# Designing a nanobody against a Bacillales tyrosine-protein phosphatase

Target, a tyrosine-protein phosphatase from Bacillales: MIDIHCHILPGIDDGAKNIEDSLNMARAAVKQGIHTIIATPHHQNSKYLNPKEDILLKVSELNEAIQEENISITILPGQETRIYGEILEDYNNNEILPLNHSNYLFIELPSGHVPRYTQQLLYDIQLQGLIPIIVHPERNQEIIERPEILFQFVEKGALTQVTAASISGAFGKKIKEFSFQLIDASLTHFLASDAHNISNRNFKVVEAFDLVEKRYGVDTVDMFLENAEYLVSGKSVFKDIPTKVKRKKILGIF

Starting nanobody, numbered sequentially along the chain: EVQLVESGGGLVQPGGSLRLSCAASGFKFRNYFMAWFRQAPGKEREGVSGIQPAVGTTYYADSVKGRFTISSDNAKNTVYLQMNSLRPEDTAVYYCARFLNVDGWYTGSGSVRYWGKGTLVTVSS

Backbone model:
């Protein structure tokens, strides 16, 4: 399988600290059945600045080390960019890196809110011929409270990626159940690890896909697996017509 | 619906050859790890060989290395096991299995949701 979201590059973000950690992550990925990873280091958040050229160099170096260690995996270039107003200016200045040089662009929202300019920026990104992918929307507090926000983004052409650890329950029951609600509503199009290490932020993709297959059947698993293949190939991905998240009303307690 | 159909089993003399086939349907074949397992009478199922059809990477149990060859035809959604230099110890029911990960076939661990019905291979004089 292809993992489109992983912090495997050594020493450039809160993922792998050094080359040994990167290689151990690569070995863990192979055991998960992953043969290809898109490396997506943090960019333009409060802590990390990783422009395109730096990422391309680190990807090349990691692939050389992987080959020397005879690990059966390939690393492709990508970037997890925190949303900010100048993304398109910096894209045109060759600083922003869509996944595998495709038109698919990762956009990370702040954990606590959705910036008010988000809808306009997503529209402007699409006018440039890019396809925005909102990463791990199930971990954004404002989206959890008001999922109608995500429905509007997806209805207007944005894609989303759900985290394997969210599906597996590693971030708690609330995030796990909301992740299933996003699948129910056709509001998510990719499932990826967002792995940072081989311990508390490990891959979890097999566990997550097993739960998805049990709950939704093989067609949903195949949709996620094939969408990752289409993304790497620069092809259009499958998406169903989105629906609104169905909210359970809490009865009788108040 | 996921289906795995094994064929090509039979009776063969020691040192002979057989080719097993596993026809897969109901899922996107190339995106999974496909494996052959076998179960001899009174024994647990053991991994024999595995393949990742998307990339062509192959895996073998030590007991079959150099004698067995796994391959796939992605256009036909089919996995093959070419078994050469067969021994009486290779006598088993051979099962095709679908996995997501490599670890499952090494450990025999329980991520296998879909098995075929099996095909009997008998190696005897």
């Amino acid at each position: 399988m292809i993992d489109i979201h992983c912090h495997i590059l050594p020493g450039i973000d809160d993922g792998a600290k050094n080359i040994e950690d990167s290689l151990n992550m690569a070995r863990a990925a192979v055991k998960q059945g992953i043969h290809t990873i898109i490396a997506t280091p943090h960019h333009q958040n409060s802590k990390y600045l990783n422009p395109k050229e730096d990422i391309l160099l680190k990807v090349s170096e990691l692939n050389e080390a992987i080959q020397e260690e005879n690990i059966s995996i390939t690393i492709l270039p990508g970037q997890e960019t925190r949303i900010y107003g100048e993304i398109l200016e910096d894209y045109n200045n060759n600083e922003i890196l869509p996944l595998n040089h495709s038109n698919y662009l990762f956009i990370e929202l702040p954990s606590g809110h959705v910036p008010r300019y988000t809808q306009q920026l997503l529209y402007d990104i699409q006018l440039q011929g890019l396809i925005p992918i909102i990463v791990h929307p199930e971990r954004n507090q404002e989206i959890i409270e008001r999922p109608e926000i995500l429905f509007q983004f997806v209805e207007k052409g944005a894609l989303t990626q759900v985290t394997a650890a969210s599906i597996s329950g590693a971030f708690g029951k609330k995030i796990k159940e909301f992740s299933f609600q996003l699948i129910d509503a056709s509001l998510t199009h990719f499932l990826a690890s967002d792995a940072h290490n081989i311990s508390n932020r490990n891959f979890k993709v097999v566990e997550a896909f097993d739960l998805v297959e049990k709950r939704y059947g093989v067609d949903t698993v195949d949709m996620f697996l094939e969408n990752a293949e289409y993304l790497v190939s620069g092809k259009s991905v499958f998406k169903d017509i989105p629906t609104k998240v169905k909210r359970k009303k809490i009865l009788g307690i108040f | 619906e996921v289906q795995l159909v094994e064929s090509g089993g039979g009776l063969v003399q020691p040192g002979g050859s057989l080719r097993l086939s596993c026809a897969a349907s109901g899922f996107k074949f190339r995106n999974y790890f496909m494996a052959w397992f076998r179960q001899a009478p009174g024994k647990e199922r053991e991994g024999v060989s595995g393949i990742q059809p998307a990339v062509g990477t192959t895996y073998y149990a030590d007991s079959v290395k150099g004698r067995f060859t796994i391959s796939s035809d992605n256009a036909k959604n089919t996995v093959y096991l070419q078994m050469n230099s067969l021994r009486p110890e290779d006598t088993a029911v051979y099962y095709c299995a679908r996995f997501l990960n490599v670890d499952g076939w090494y450990t025999g661990s329980g991520s296998v949701r879909y098995w075929g019905k099996g095909t009997l291979v008998t190696v005897s004089s």

All structures and binding effects described here are computed predictions, not measurements.

## Y32D+Y114Q

Problem: The binder's Y32, in CDR1, rests against target V221, D222 and L225 and hydrogen-bonds to D222. Its Y114, in CDR3, contacts and hydrogen-bonds to target E213. What happens when both rings go?

Solution: Predicted affinity decreases sharply, and no reliable binding mode emerges. Aspartate beside target D222 may be repelled, but either replacement could be responsible. The starting design remains the incumbent, the best so far.

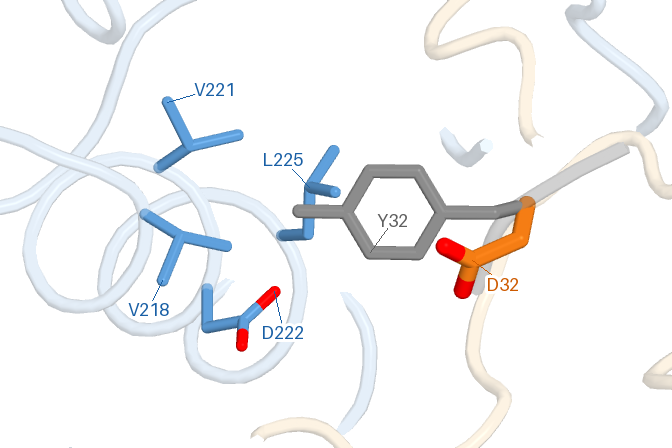
Y32D is overlaid on the earlier pose near V221, D222 and L225, with the old side chain gray, the new one orange and target residues blue. These views use one predicted model apiece and draw its polar contacts as dashes; the text follows the consensus of the predictions, so the two can differ.

## R30Y

Problem: In CDR1, the binder's R30 forms a salt bridge with target E229. How does tyrosine compare?

Solution: Predicted affinity increases, making this variant the incumbent. Y30 lies against E229, and binder V102 gains contact with target K31. An exposed salt bridge competes with water, so a broad ring may be worth more here.

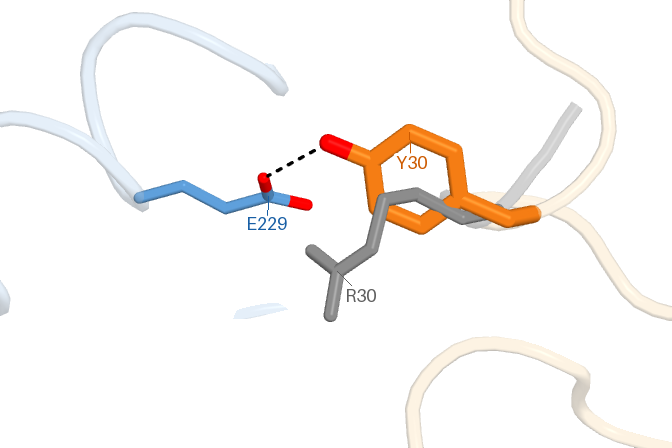
R30Y is shown beside target E229.

## L100N

Problem: The binder's L100, in CDR3, sits against target F209. What does a polar residue of similar size do?

Solution: The variant suffers a large decrease in predicted affinity and is dropped. Its placement on the target is uncertain. Burying an amide against phenylalanine probably costs hydrogen bonds to water without replacing them.

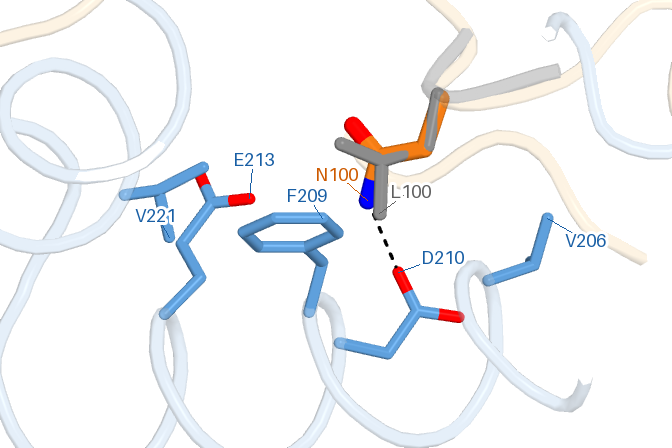
L100N is shown with target V206, F209, D210, E213 and V221.

## Y32L+T57H

Problem: Binder Y32 contacts target V221 and L225 and hydrogen-bonds to D222, while T57, in CDR2, only grazes target S72. How do leucine and histidine fare?

Solution: Predicted affinity decreases steeply, with no dependable docking, so the incumbent stays. Leucine keeps hydrophobic character but lacks tyrosine's ring and hydroxyl. That may matter, although the histidine could also contribute.

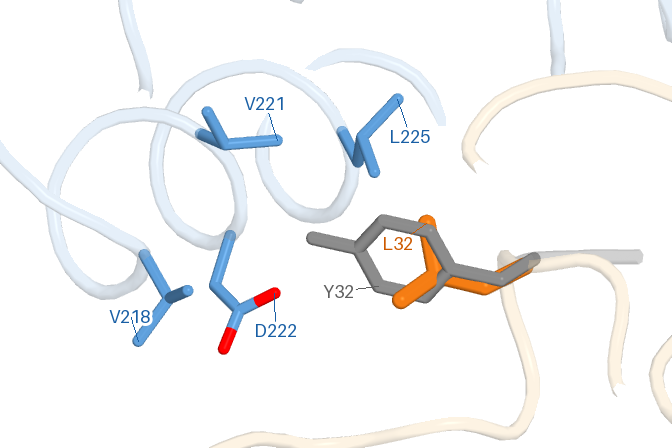
Y32L is shown with target V218, V221, D222 and L225.

## A54L

Problem: The binder's A54, in CDR2, brushes target H35. What follows from a larger hydrophobic side chain?

Solution: Predicted affinity decreases, and alanine is kept. L54 finds no lasting partner. Binder N31 gains a hydrogen bond to target D222, but binder Q52 loses its bond to the target's G33 backbone, and Y32 loses contact with target L225. The extra bulk may disturb the loops.

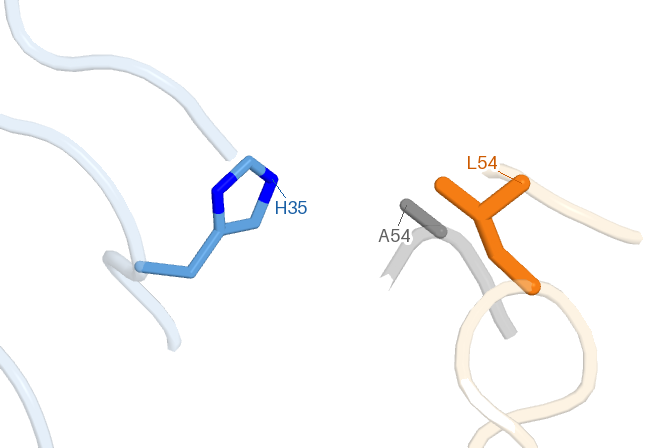
A54L is shown near target H35.

## D103S

Problem: In CDR3, binder D103 shares a backbone-to-backbone hydrogen bond with target K31. What does serine change?

Solution: A decrease in predicted affinity leaves the incumbent in place. S103 only skims target K31 and V206, and the bond from binder Q52 to target G33 disappears. Negative charge near the lysine may help position this loop.

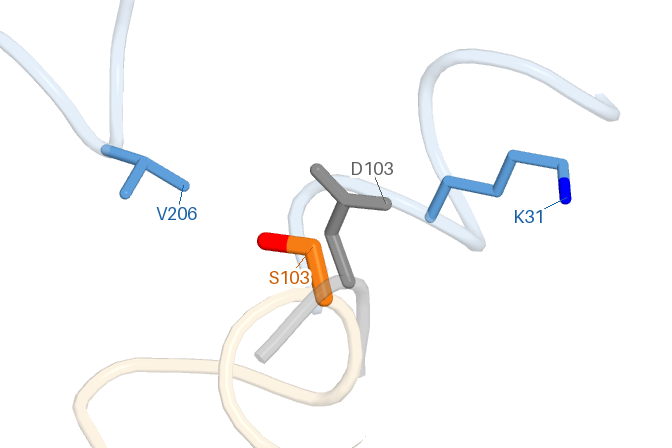
D103S is shown with target K31 and V206.

## N31G

Problem: The binder's N31, in CDR1, touches target L225 and hydrogen-bonds to E229. What if its side chain is removed?

Solution: Predicted affinity decreases greatly, and the variant is set aside. G31 hardly reaches L225, although binder D103 now leans on target K31. Glycine probably leaves a gap and loosens the loop.

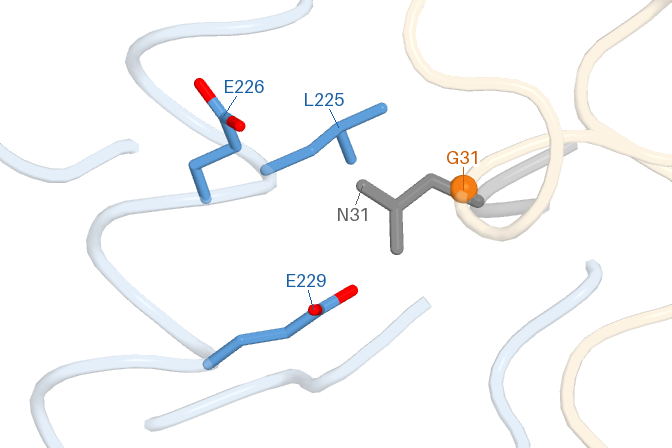
N31G is shown with target L225, E226 and E229.

## D103E

Problem: Binder D103 bonds to target K31 through the backbone. How does a longer acidic residue behave?

Solution: Predicted affinity is essentially unchanged, so D103 stays. E103 rests on target K31 without the backbone bond, and binder L100 gains contact with target V206. Taken with the serine variant, this suggests that charge matters more than exact length, though no salt bridge appears.

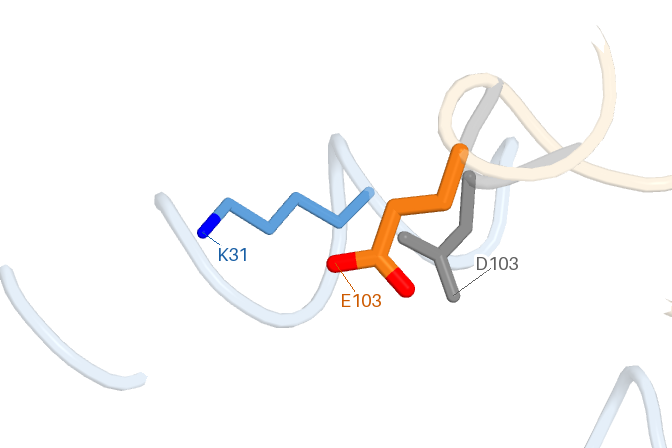
D103E is shown beside target K31.

## F27W+R113H

Problem: Binder F27, in CDR1, lightly touches target V218 and D222. Binder R113, in CDR3, forms salt bridges with target D210 and E213 and lies against the like-charged K214. What do these replacements do together?

Solution: They bring a large decrease in predicted affinity and are discarded. W27 meets V218, while H113 hydrogen-bonds to D210 and touches E213. The binder shifts, and its Q52 lets go of target G33. Losing the salt bridges is a plausible cause, but so is tryptophan's bulk.

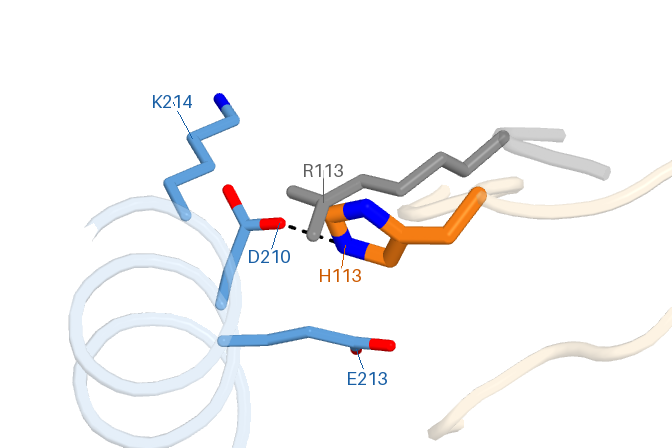
R113H is shown with target D210, E213 and K214.

## R98L+N101S

Problem: In CDR3, binder R98 forms a salt bridge with target E213, and binder N101 nestles against target Q32 and V206. What is the effect of replacing both?

Solution: Predicted affinity decreases drastically, and the incumbent holds. The variant has no clear position on the target. Leucine cannot pair with glutamate and serine fills less space, so either loss might explain the result.

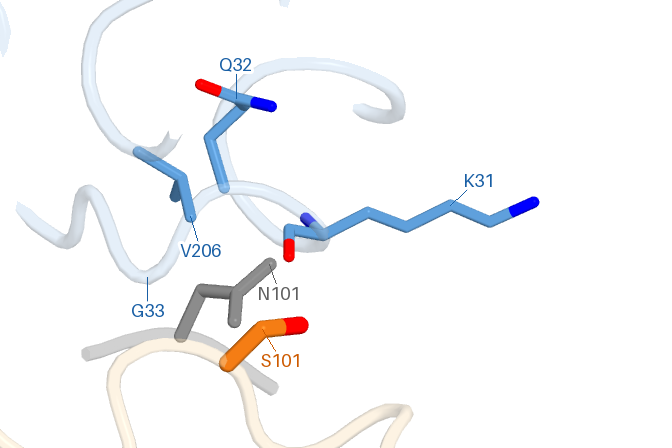
N101S is overlaid on the earlier pose near target K31, Q32, G33 and V206.

## N31W

Problem: Binder N31 contacts target L225 and hydrogen-bonds to E229. How does a large aromatic residue fare here?

Solution: Predicted affinity decreases sharply, and no trustworthy complex forms, so asparagine stays. Tryptophan is probably too bulky for the space against this target helix.

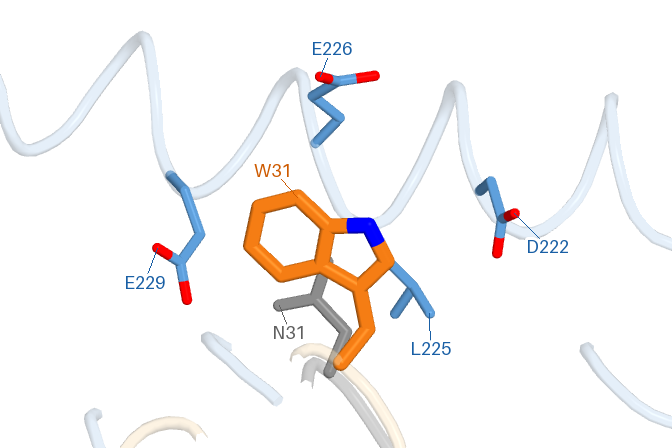
N31W is shown with target D222, L225, E226 and E229.

## N31K

Problem: What happens if binder N31, with its contact to target L225 and its bond to E229, becomes positively charged?

Solution: Again the decrease in predicted affinity is large, and the incumbent stays. Yet the new lysine contacts target L225 and E226 and forms a salt bridge with E229, while binder D103 gains packing against target K31. These contacts do not explain the loss; partly burying a charge may be costly.

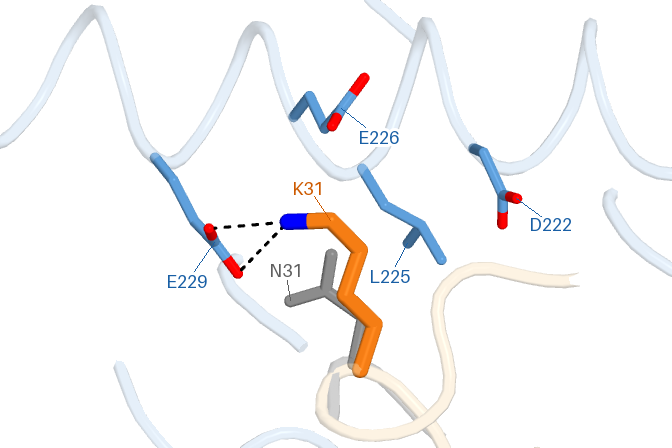
N31K is shown with target D222, L225, E226 and E229.

## Y32Q

Problem: Binder Y32 covers target V221 and L225 and hydrogen-bonds to D222. What does glutamine alone do?

Solution: Predicted affinity decreases steeply, leaving no convincing binding mode, and tyrosine is retained. This variant isolates the position. Glutamine can hydrogen-bond and the earlier leucine is hydrophobic, but the site seems to need both properties, as tyrosine offers.

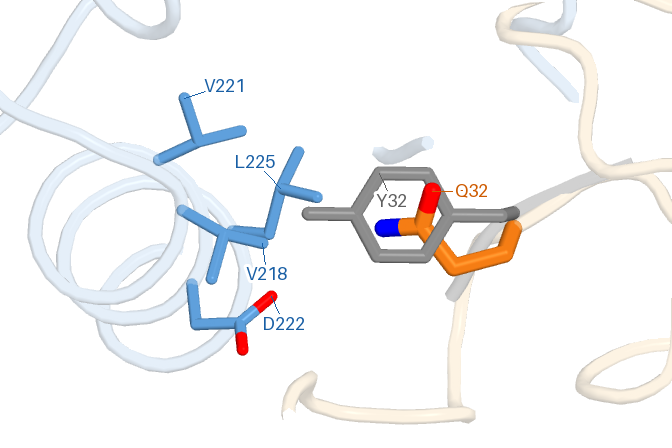
Y32Q is overlaid on the earlier pose near target V218, V221, D222 and L225.

## K28H+F99K

Problem: In CDR1, binder K28 touches target D222 and E226, and a backbone hydrogen bond links it to D222. Binder F99, in CDR3, has no consistent target contact. How does this pair compare?

Solution: Predicted affinity increases, and both replacements join R30Y in the incumbent. H28 keeps the backbone bond and the E226 contact, K99 has no regular target partner, and binder D103 gains packing on target K31. The contacts offer no clear explanation, and neither replacement can take sole credit.

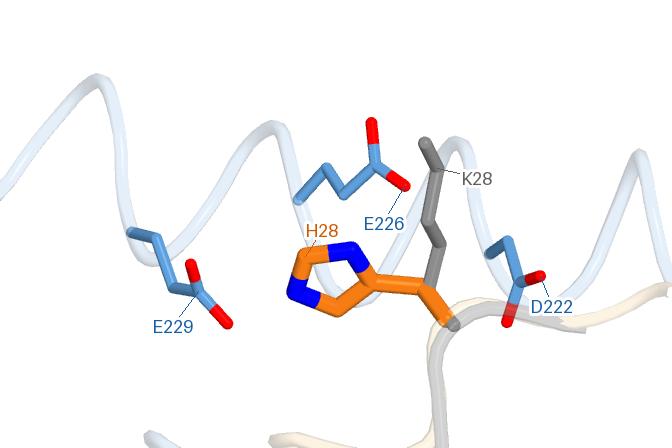
K28H is shown with target D222, E226 and E229.

## T57I

Problem: The binder's T57 makes only glancing contact with target S72. What does isoleucine do there?

Solution: Predicted affinity stays about level, so T57 remains. I57 does settle against S72, but a hydrophobic contact with a small polar loop residue probably adds little.

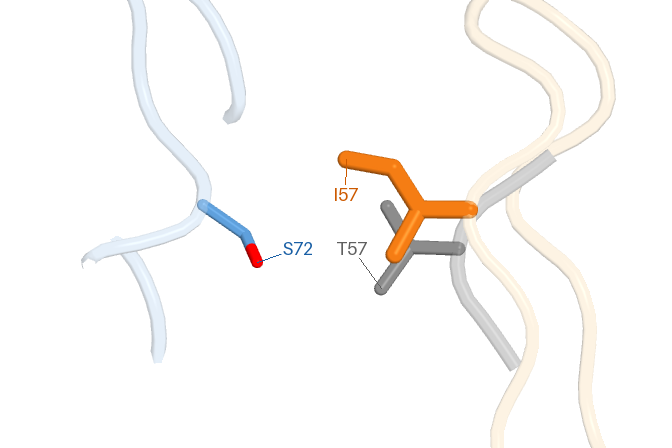
T57I is shown beside target S72.

## N31L

Problem: In the present incumbent, binder N31 lies against target L225 and E229. How does leucine compare?

Solution: Predicted affinity increases, and N31L is carried forward. L31 contacts target D222, L225, E226 and E229. Binder Y30 trades its E229 contact for a hydrogen bond to E226, while binder H28 and L100 lose packing on target E226 and M1, respectively.

Leucine is close to asparagine in size and probably suits L225 and the carbon portions of the acidic side chains. Glycine, tryptophan and lysine, tried on the previous incumbent, seem too small, too large and too charged.

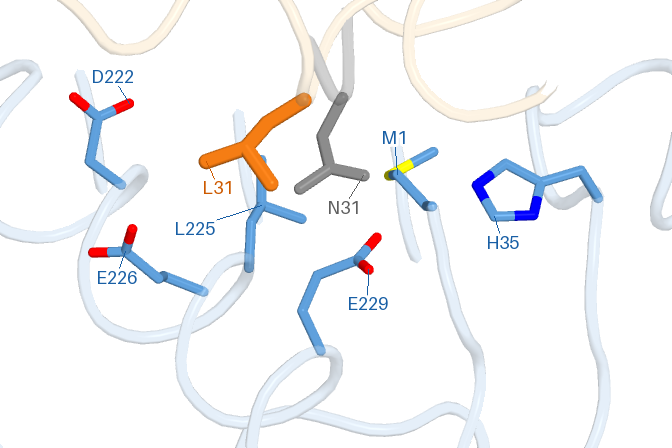
N31L is shown with target D222, L225, E226 and E229.

## S111P

Problem: Binder S111, in CDR3, makes no sustained contact with the target. What does a rigid proline change?

Solution: There is little change in predicted affinity, and serine stays. P111 reaches target V206 and binder L100 gains target D210, but binder V102 loses target G33. The gains and the loss may cancel.

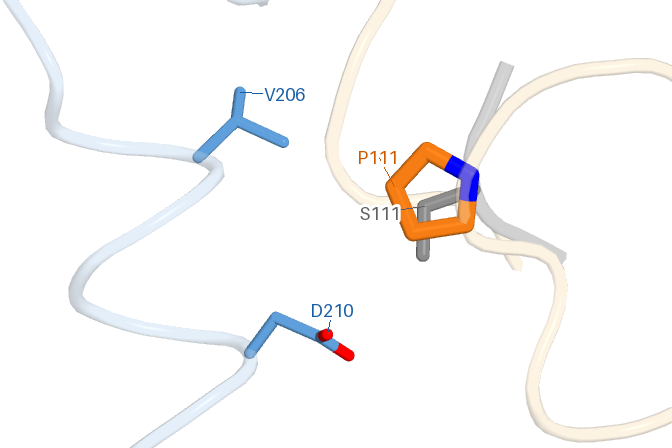
S111P is shown with target V206 and D210.

## K28H+R30Y+N31L+F99K

The best design overall carries these replacements. Its predicted affinity is far above that of the start, although confidence in the modelled interface is only moderate.

Final nanobody: EVQLVESGGGLVQPGGSLRLSCAASGFHFYLYFMAWFRQAPGKEREGVSGIQPAVGTTYYADSVKGRFTISSDNAKNTVYLQMNSLRPEDTAVYYCARKLNVDGWYTGSGSVRYWGKGTLVTVSS

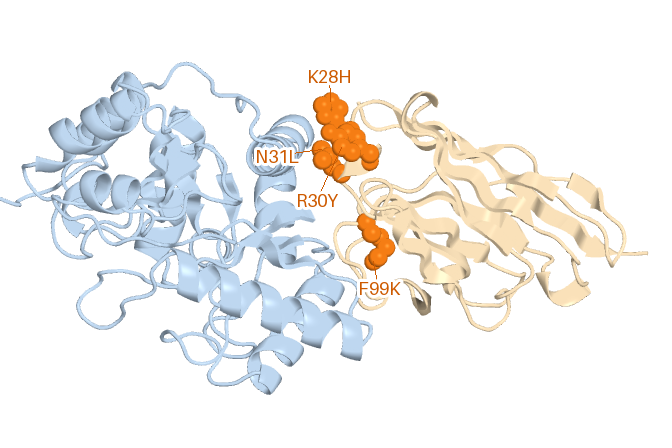
The final complex shows the target in pale blue, the binder in pale orange and the replaced side chains as orange spheres.

## What this target wants from a binder

Against the target helix bearing V221, D222, L225, E226 and E229, the predictions favor uncharged, well-fitting CDR1 side chains: tyrosine at binder position 32, leucine at 31 and tyrosine rather than arginine at 30. H28 and K99 are supported only as a pair.

In CDR3, they favor hydrophobic L100 against target F209 and an acidic residue at 103 near target K31. Binder R98 and R113 pair with target E213, R113 also with D210, while binder Y114 hydrogen-bonds to E213 and N101 touches target Q32 and V206. These look worth keeping, although none was replaced alone.

The predictions argue against glycine, tryptophan or lysine at binder position 31, losing tyrosine at 32, a polar residue at 100, serine at 103 and added bulk at 54. New contacts at 57 and 111 leave predicted affinity about the same, and even a new salt bridge is no guarantee of an increase.